Side-chain replacements in a minibinder against a bacterial heme-binding protein

The target was a bacterial heme-binding protein.

Target sequence: MNEQEISGVVKAVLEGMKNTGSAHGAGHVCTCKKHKMTLEKANALIEKVKAKASEMGVRAVVAVADQAGRPVAVQSMDGAYIASFDIALNKSFTSASLNMSTEALSHLSQPGQPLYGIQFTNDGKIVIFGGGEVLEAEGKMIGALGVSGGTAEQDTELAAYGREVFKEVIACL

Starting binder sequence: ESRKERILRMMSSLVIILLRAYAVFVALVDDDDDDDDDDANAQQRRFFQEYILKQIERLMKELNQ

Computed backbone of the complex, before any changes:
Amino acid sequence: MNEQEISGVVKAVLEGMKNTGSAHGAGHVCTCKKHKMTLEKANALIEKVKAKASEMGVRAVVAVADQAGRPVAVQSMDGAYIASFDIALNKSFTSASLNMSTEALSHLSQPGQPLYGIQFTNDGKIVIFGGGEVLEAEGKMIGALGVSGGTAEQDTELAAYGREVFKEVIACL
Amino acid sequence: ESRKERILRMMSSLVIILLRAYAVFVALVDDDDDDDDDDANAQQRRFFQEYILKQIERLMKELNQ
């Protein structure tokens, strides 16, 4: 984007933030509320991600959050690290909060990058390494997935796998 | 990549993140089924939007020096 395009988007968002805080009811948008994260969808997704993790030789914790970043389901594979529980939860929280993968965030949060320091916000819950991913239905984020137990690269791969197979989960449920 | 090009690239990435975060915020506010969403979730998303906007502003100032 060029400078003029960036300024235009920033102004539009600032204007929208002011109006959303003060009023609604005039000219609202129909939302896809029928596609909400449910326990059934979360558990079905977790089963698929655990199966992939087993295939890769990874003992993972797999967490699913809703669109607000609240935990819906969390499962620890036998032998998963104790620390992976919080990390998986926080990855799902991070991806839901920012509507992006924690791998993408990692590139923007290195020293000298514009989001460096974000990892110290929210009581340290913002994870800046891979394994968190957004879960979409009909182009809208309805939740997020967090995976922890392997290397950052393995967790990223597992989370990306979960994002892809989530299309099957929502098609069947 | 020139300094100006790098700053514009970083700002463009932040703008994309801002738009994605804002789209989620609007969807949460307009939810007619309002089962369990609350003001705390809206405040959290506003915090991240404002955080990202501050970084864009800082980079815009840096671009123009």

All structures and effects on binding described here were computed predictions, not measurements.

Trial 1 applied M10H/R20H/D38E/L53N to the starting design, the initial baseline. Binder Met10 touched target Pro114, Arg20 hydrogen-bonded to target Asn99, Asp38 paired with target Arg70, and Leu53 lay against target Val10 and Leu14. The variant was predicted to bind worse and could not be placed reliably. Lost nonpolar packing may have contributed.

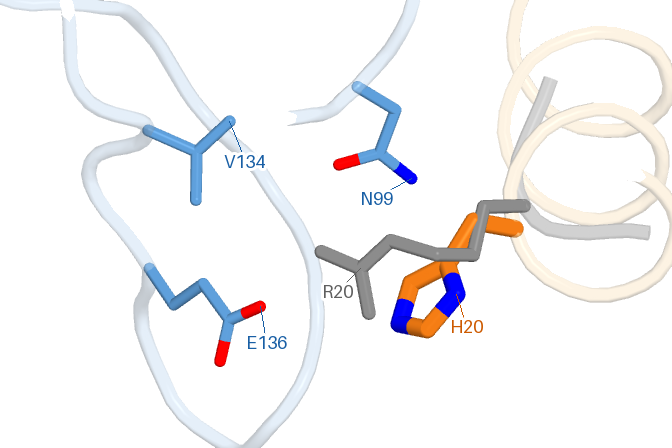
R20H overlaid on the baseline pose near target Asn99, with the old side chain gray, the new one orange and target residues blue. Here and below, any dashes link polar atoms that lie close in one sampled model; the text follows the consensus of the predictions, so the two can differ.

Trial 2 tested I17V/L19V/R45D/I52Y. Ile17 contacted target Met100 and Leu108, Leu19 met target Val9, and Ile52 grazed target Leu98. Arg45 hydrogen-bonded to the target backbone at Gln67, Ala96 and Ser97. The result was a predicted loss, with no dependable pose. Aspartate cannot donate hydrogen bonds as arginine does, making R45D a plausible cause.

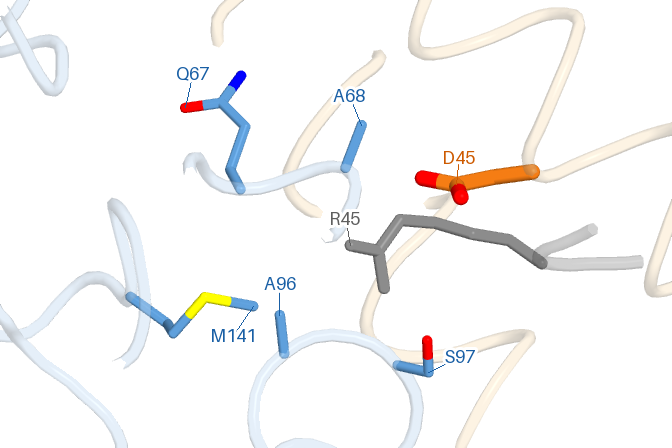
R45D beside target Gln67, Ala96 and Ser97.

Trial 3 made Y51F in the second helix, where Tyr51 rested on target Leu115 and Ile118 and hydrogen-bonded to the latter's backbone. This was predicted to weaken binding. The pose was uncertain, but removal of the hydroxyl offered a possible explanation.

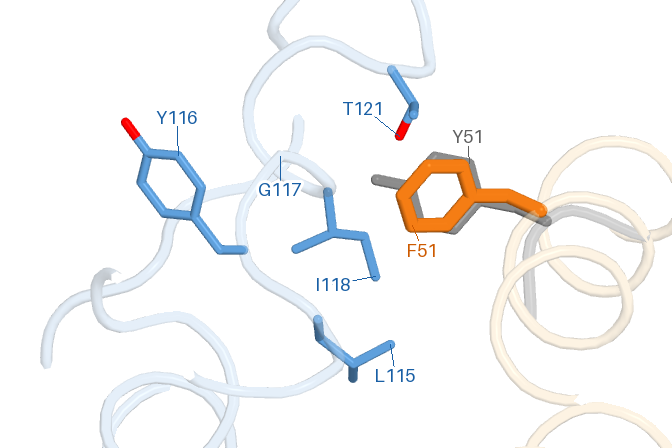
Y51F beside target Leu115 and Ile118.

Trial 4 changed the same tyrosine with Y51D. The design was predicted to bind worse and lacked a reliable pose. A short, charged side chain probably suited the nonpolar target patch poorly.

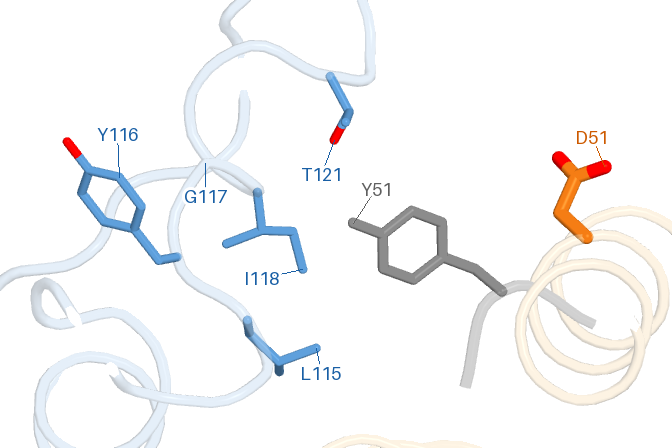
Y51D beside target Leu115 and Ile118.

In trial 5, R20T replaced the first-helix arginine that lay along target Asn99 and bonded to its backbone. A predicted loss followed, with the placement unresolved. Threonine was probably too short to reach that backbone.

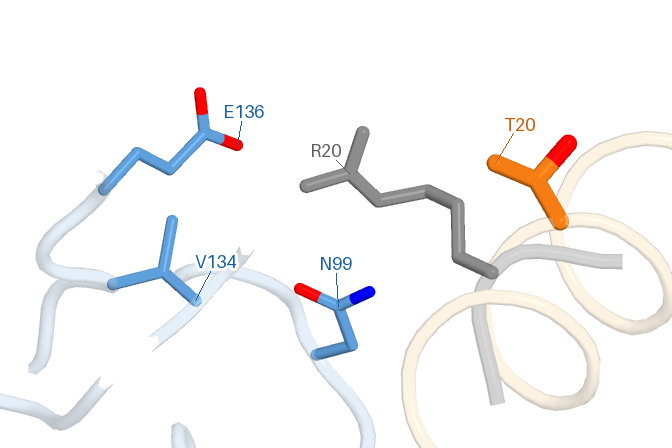
R20T overlaid on the baseline pose near target Asn99.

Trial 6 combined A27D/Y51W/N64H. Ala27 grazed target Lys140, Tyr51 covered target Leu115 and Ile118, and Asn64 hydrogen-bonded to target Glu3. Predicted binding was essentially unchanged, and the baseline stayed. His64 kept the bond to Glu3, while Trp51 lost the backbone bond but added target Gly117 and Thr121. Broader packing may have offset the loss.

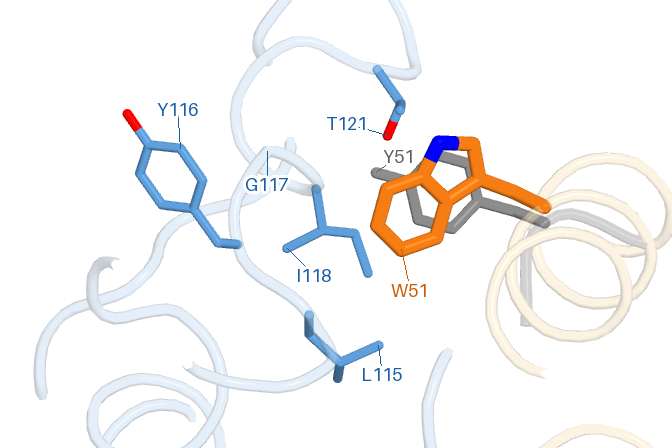
Y51W among target Leu115, Gly117, Ile118 and Thr121.

Trial 7 introduced L28N late in the first helix, where leucine touched target Gln67. The replacement was predicted to weaken binding. No trustworthy pose emerged, although the result suggested that leucine's nonpolar surface or greater helix propensity mattered.

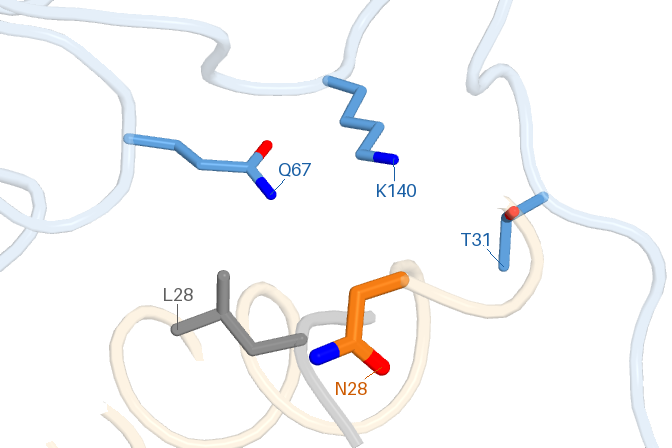
L28N overlaid on the baseline pose near target Gln67 and Lys140.

Trial 8 tested I17V/Q44R/Y51F. Ile17 touched target Met100 and Leu108, Gln44 met target Phe93, and Tyr51 lay on target Leu115 and Ile118. The variant was predicted to bind better and became the baseline. Val17 contacted target Met100 and Leu115, Arg44 bonded to the target backbone at Gln67 and Ala96, and Phe51 added target Gly117 and Thr121. Since Y51F alone had been unfavorable, the gain presumably depended on one or both accompanying replacements.

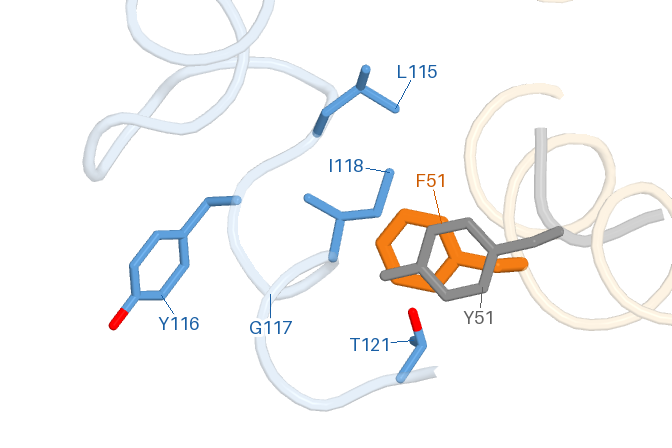
Y51F among target Leu115, Gly117, Ile118 and Thr121.

Trial 9 altered the first helix with L8Q/S13F/L18F. Leu8 touched target Asn2 and Glu3, Ser13 skimmed target Leu108 and Pro114, and Leu18 met target Val10 and Val13. The predicted loss was large, and the pose indeterminate. The added rings may have crowded the interface.

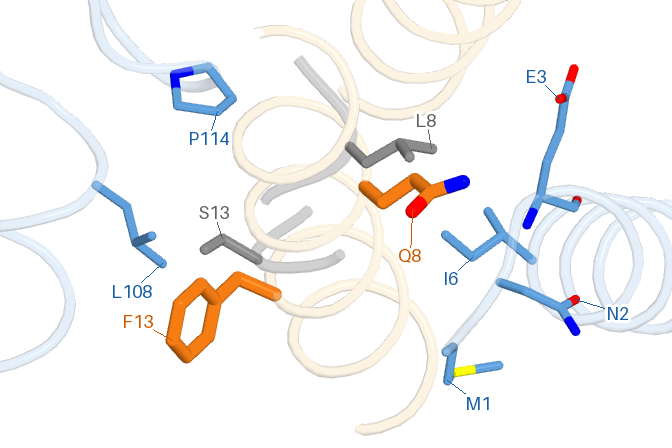
L8Q and S13F near target Asn2, Glu3, Leu108 and Pro114.

Trial 10 made R20D/A21Y/Q55H. Arg20 engaged target Asn99 and Met100, while Ala21 lightly touched target Ser97 through Asn99 and Gln55 grazed target Pro114. The design was predicted to bind far worse and had no reliable placement. Losing arginine's hydrogen bonding or forcing tyrosine into alanine's space could each have been responsible.

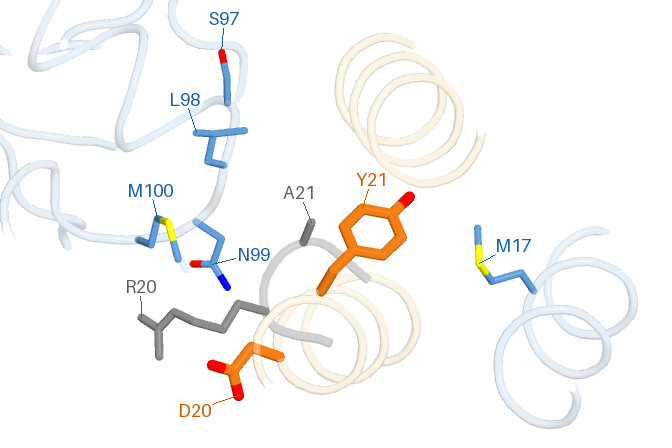
R20D and A21Y near target Leu98, Asn99 and Met100.

Trial 11 introduced V17K/D31R/R45I. Val17 lay against target Met100 and Leu115, loop residue Asp31 paired with target Lys36, and Arg45 contacted target Met17 in this baseline. The set was predicted to weaken binding greatly. With the pose unresolved, a buried lysine and repulsion from target Lys36 were only candidate explanations.

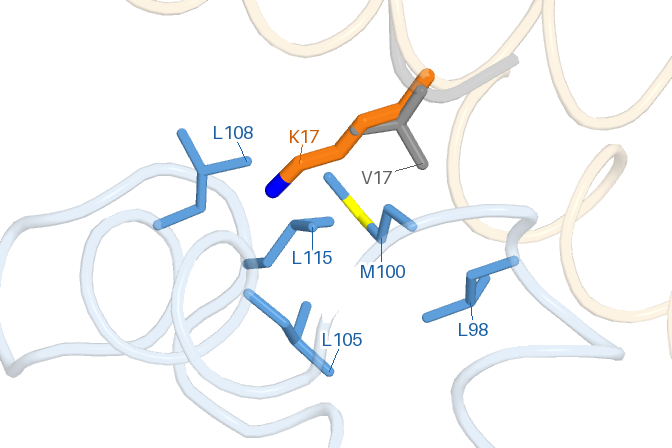
V17K overlaid on the baseline pose near target Met100, Leu108 and Leu115.

Trial 12 made F48L in the second helix. Phe48 touched target Met17 in the baseline, although it had faced the patch around target Leu98 in the starting design. This single replacement gave a large predicted gain and was carried forward. Leu48 nestled among target Leu98, Ile118, Asn122 and Ile126, and binder Arg44 gained contact with target Phe93 and Asn122. The smaller, branched side chain probably fitted this mostly nonpolar pocket better than a rigid ring, letting the helix settle.

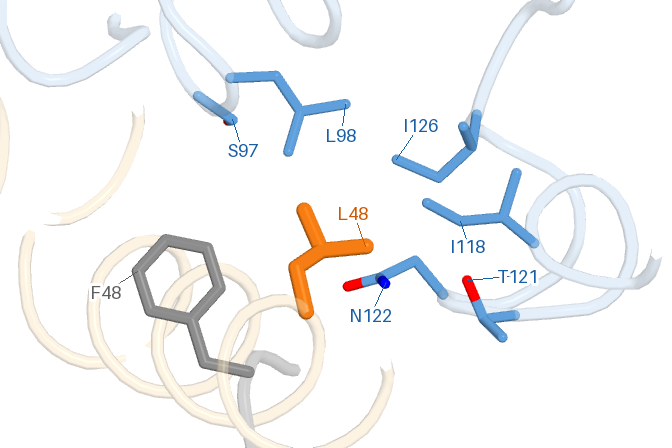
F48L among target Leu98, Ile118, Asn122 and Ile126, with the old binder overlaid on the new pose.

Trial 13 combined M11L/A21I/N64R. Met11 touched target Ile6, Ala21 skimmed target Ser97 and Leu98, and Asn64 bonded to target Glu3. Binding was predicted to strengthen, and all three were kept. Leu11 retained its contact, Ile21 pressed against target Leu98, and Arg64 formed a salt bridge with target Glu3. Better filling and charge pairing may both have helped.

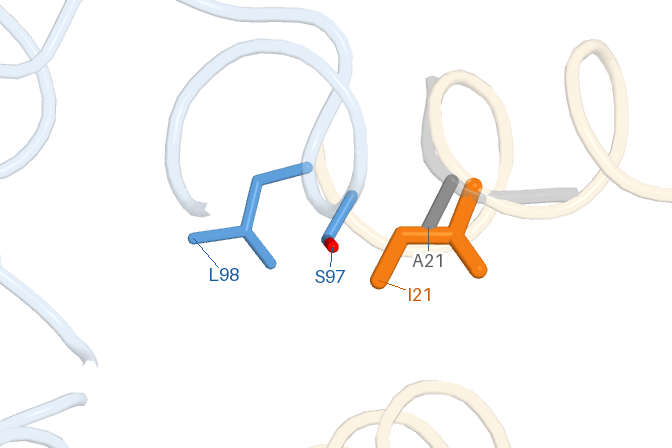
A21I beside target Ser97 and Leu98.

Trial 14 tested R20L/L28F/D30E/F51N. Arg20 bonded to target Asn99, Leu28 touched target Gln67 and Ala68, Asp30 grazed target His24 and His28, and Phe51 covered the patch around target Ile118. A large predicted loss resulted, without a dependable pose. Removing arginine's hydrogen-bond donors and the ring at position 51 were plausible causes, consistent with earlier single replacements.

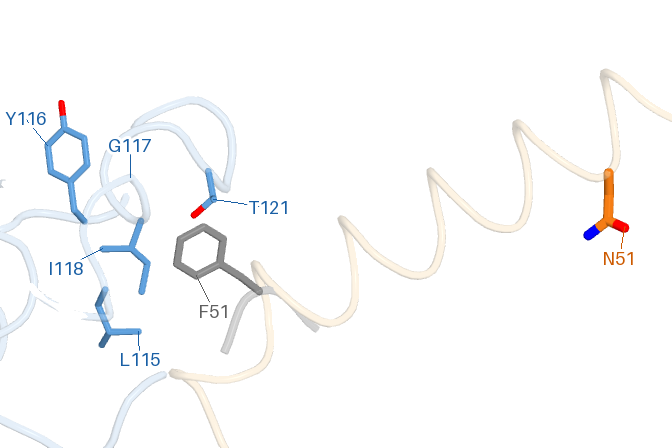
F51N overlaid on the baseline pose near target Leu115 and Ile118.

In trial 15, N41A replaced a second-helix asparagine that touched target Phe93. The variant was predicted to bind worse. Ala41 met target Ala68 instead, while binder Arg45 lost its bond to that residue's backbone, and binder Leu18 and Leu53 lost contact with target Val10 and Leu14, respectively. These scattered changes suggested a shift in how the binder sat.

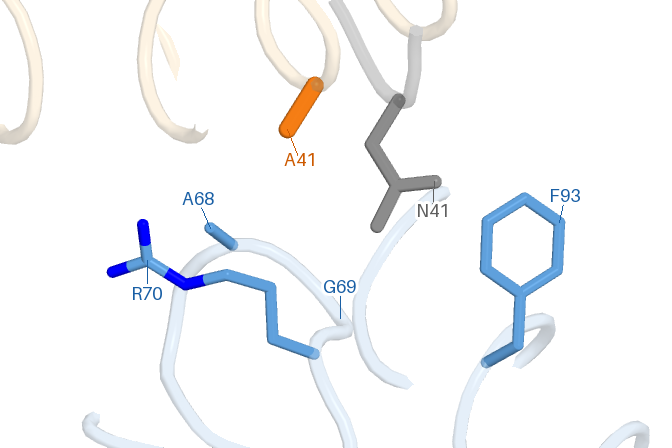
N41A near target Ala68 and Phe93.

Trial 16 made F25Y/N41A/Q49M/Q55R. Phe25 touched target Met17 and Thr20, Asn41 met target Phe93, Gln49 lay on target Met17, and Gln55 skimmed target Pro114 and Leu115. A predicted gain made this the baseline. Tyr25 added a hydrogen bond to target Thr20, Ala41 touched target Ala68, Met49 stayed on target Met17, and Arg55 bonded to the target backbone at Pro114 and Tyr116. The new bonds may have outweighed the cost of N41A.

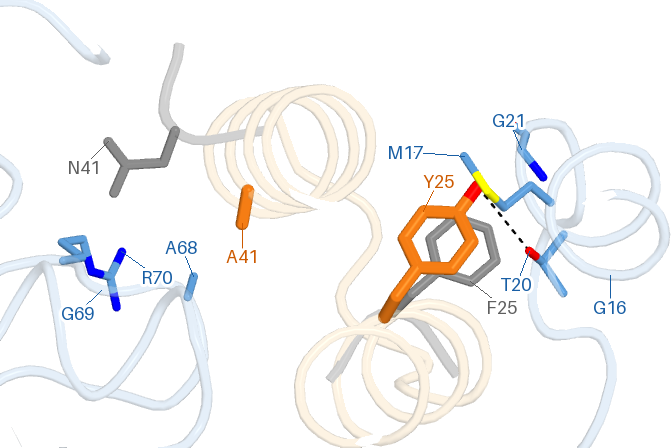
F25Y and N41A near target Met17, Thr20 and Ala68.

Trial 17 placed Q43R at a second-helix position with no persistent target contact. Predicted binding stayed about the same, and the replacement was not kept. Arginine likewise found no steady partner, probably explaining the result.

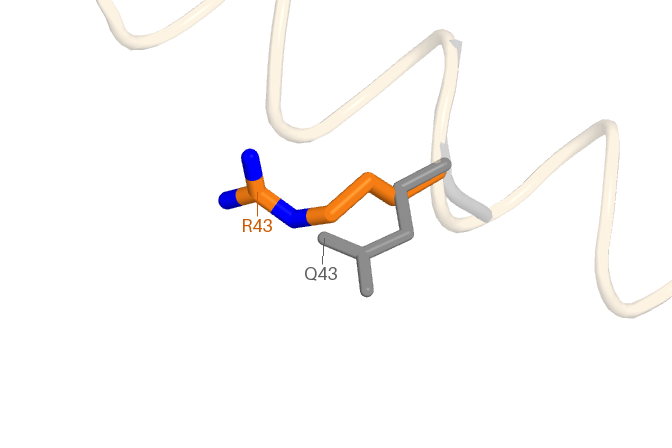
Q43R, with no target residue close enough to draw.

Trial 18 tested D39Q early in the same helix, where aspartate made no lasting target contact. There was no clear predicted gain or loss, and the baseline was retained. Glutamine also stayed unengaged, suggesting that this charge mattered little.

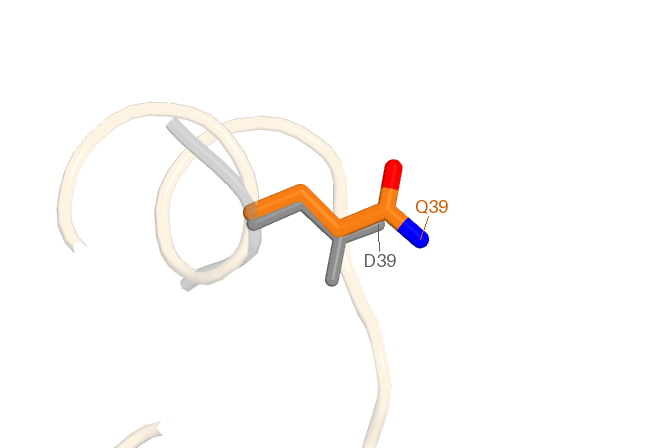
D39Q, with no target residue within drawing range.

The best design came from trial 16 and carried M11L/I17V/A21I/F25Y/N41A/Q44R/F48L/Q49M/Y51F/Q55R/N64R. It was predicted to bind far better than the start, with a confidently modelled interface.

Final binder sequence: ESRKERILRMLSSLVIVLLRIYAVYVALVDDDDDDDDDDAAAQRRRFLMEFILKRIERLMKELRQ

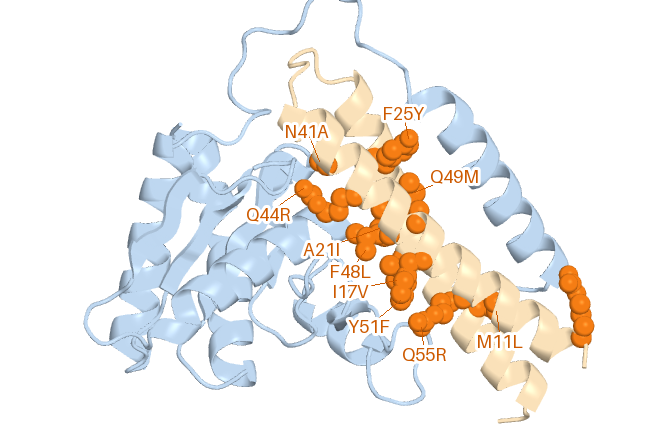
The final complex, with the target pale blue, the binder pale orange and side chains differing from the start as orange spheres.

Overall, the predictions favored well-fitted nonpolar side chains against target Leu98, Met100, Leu115 and Ile118. The clearest case was leucine over phenylalanine at binder position 48, accompanied by aliphatic residues at 17 and 21 and an aromatic ring at 51. Binder Leu11, Val15, Leu18 and Leu53 covered the target helix from Ile6 to Met17. Around this core, the favored design used arginines at 20, 44, 45 and 55 to reach the target backbone, Tyr25 to bond with target Thr20, and Asp31 and Arg64 to complement target Lys36 and Glu3, although most of these were tested only in combination. The predictions argued against shortening Arg20, putting small polar residues at 28 or 51, or making Y51F or N41A alone, and less directly against charge at 17 or bulky rings at 13, 18 and 21.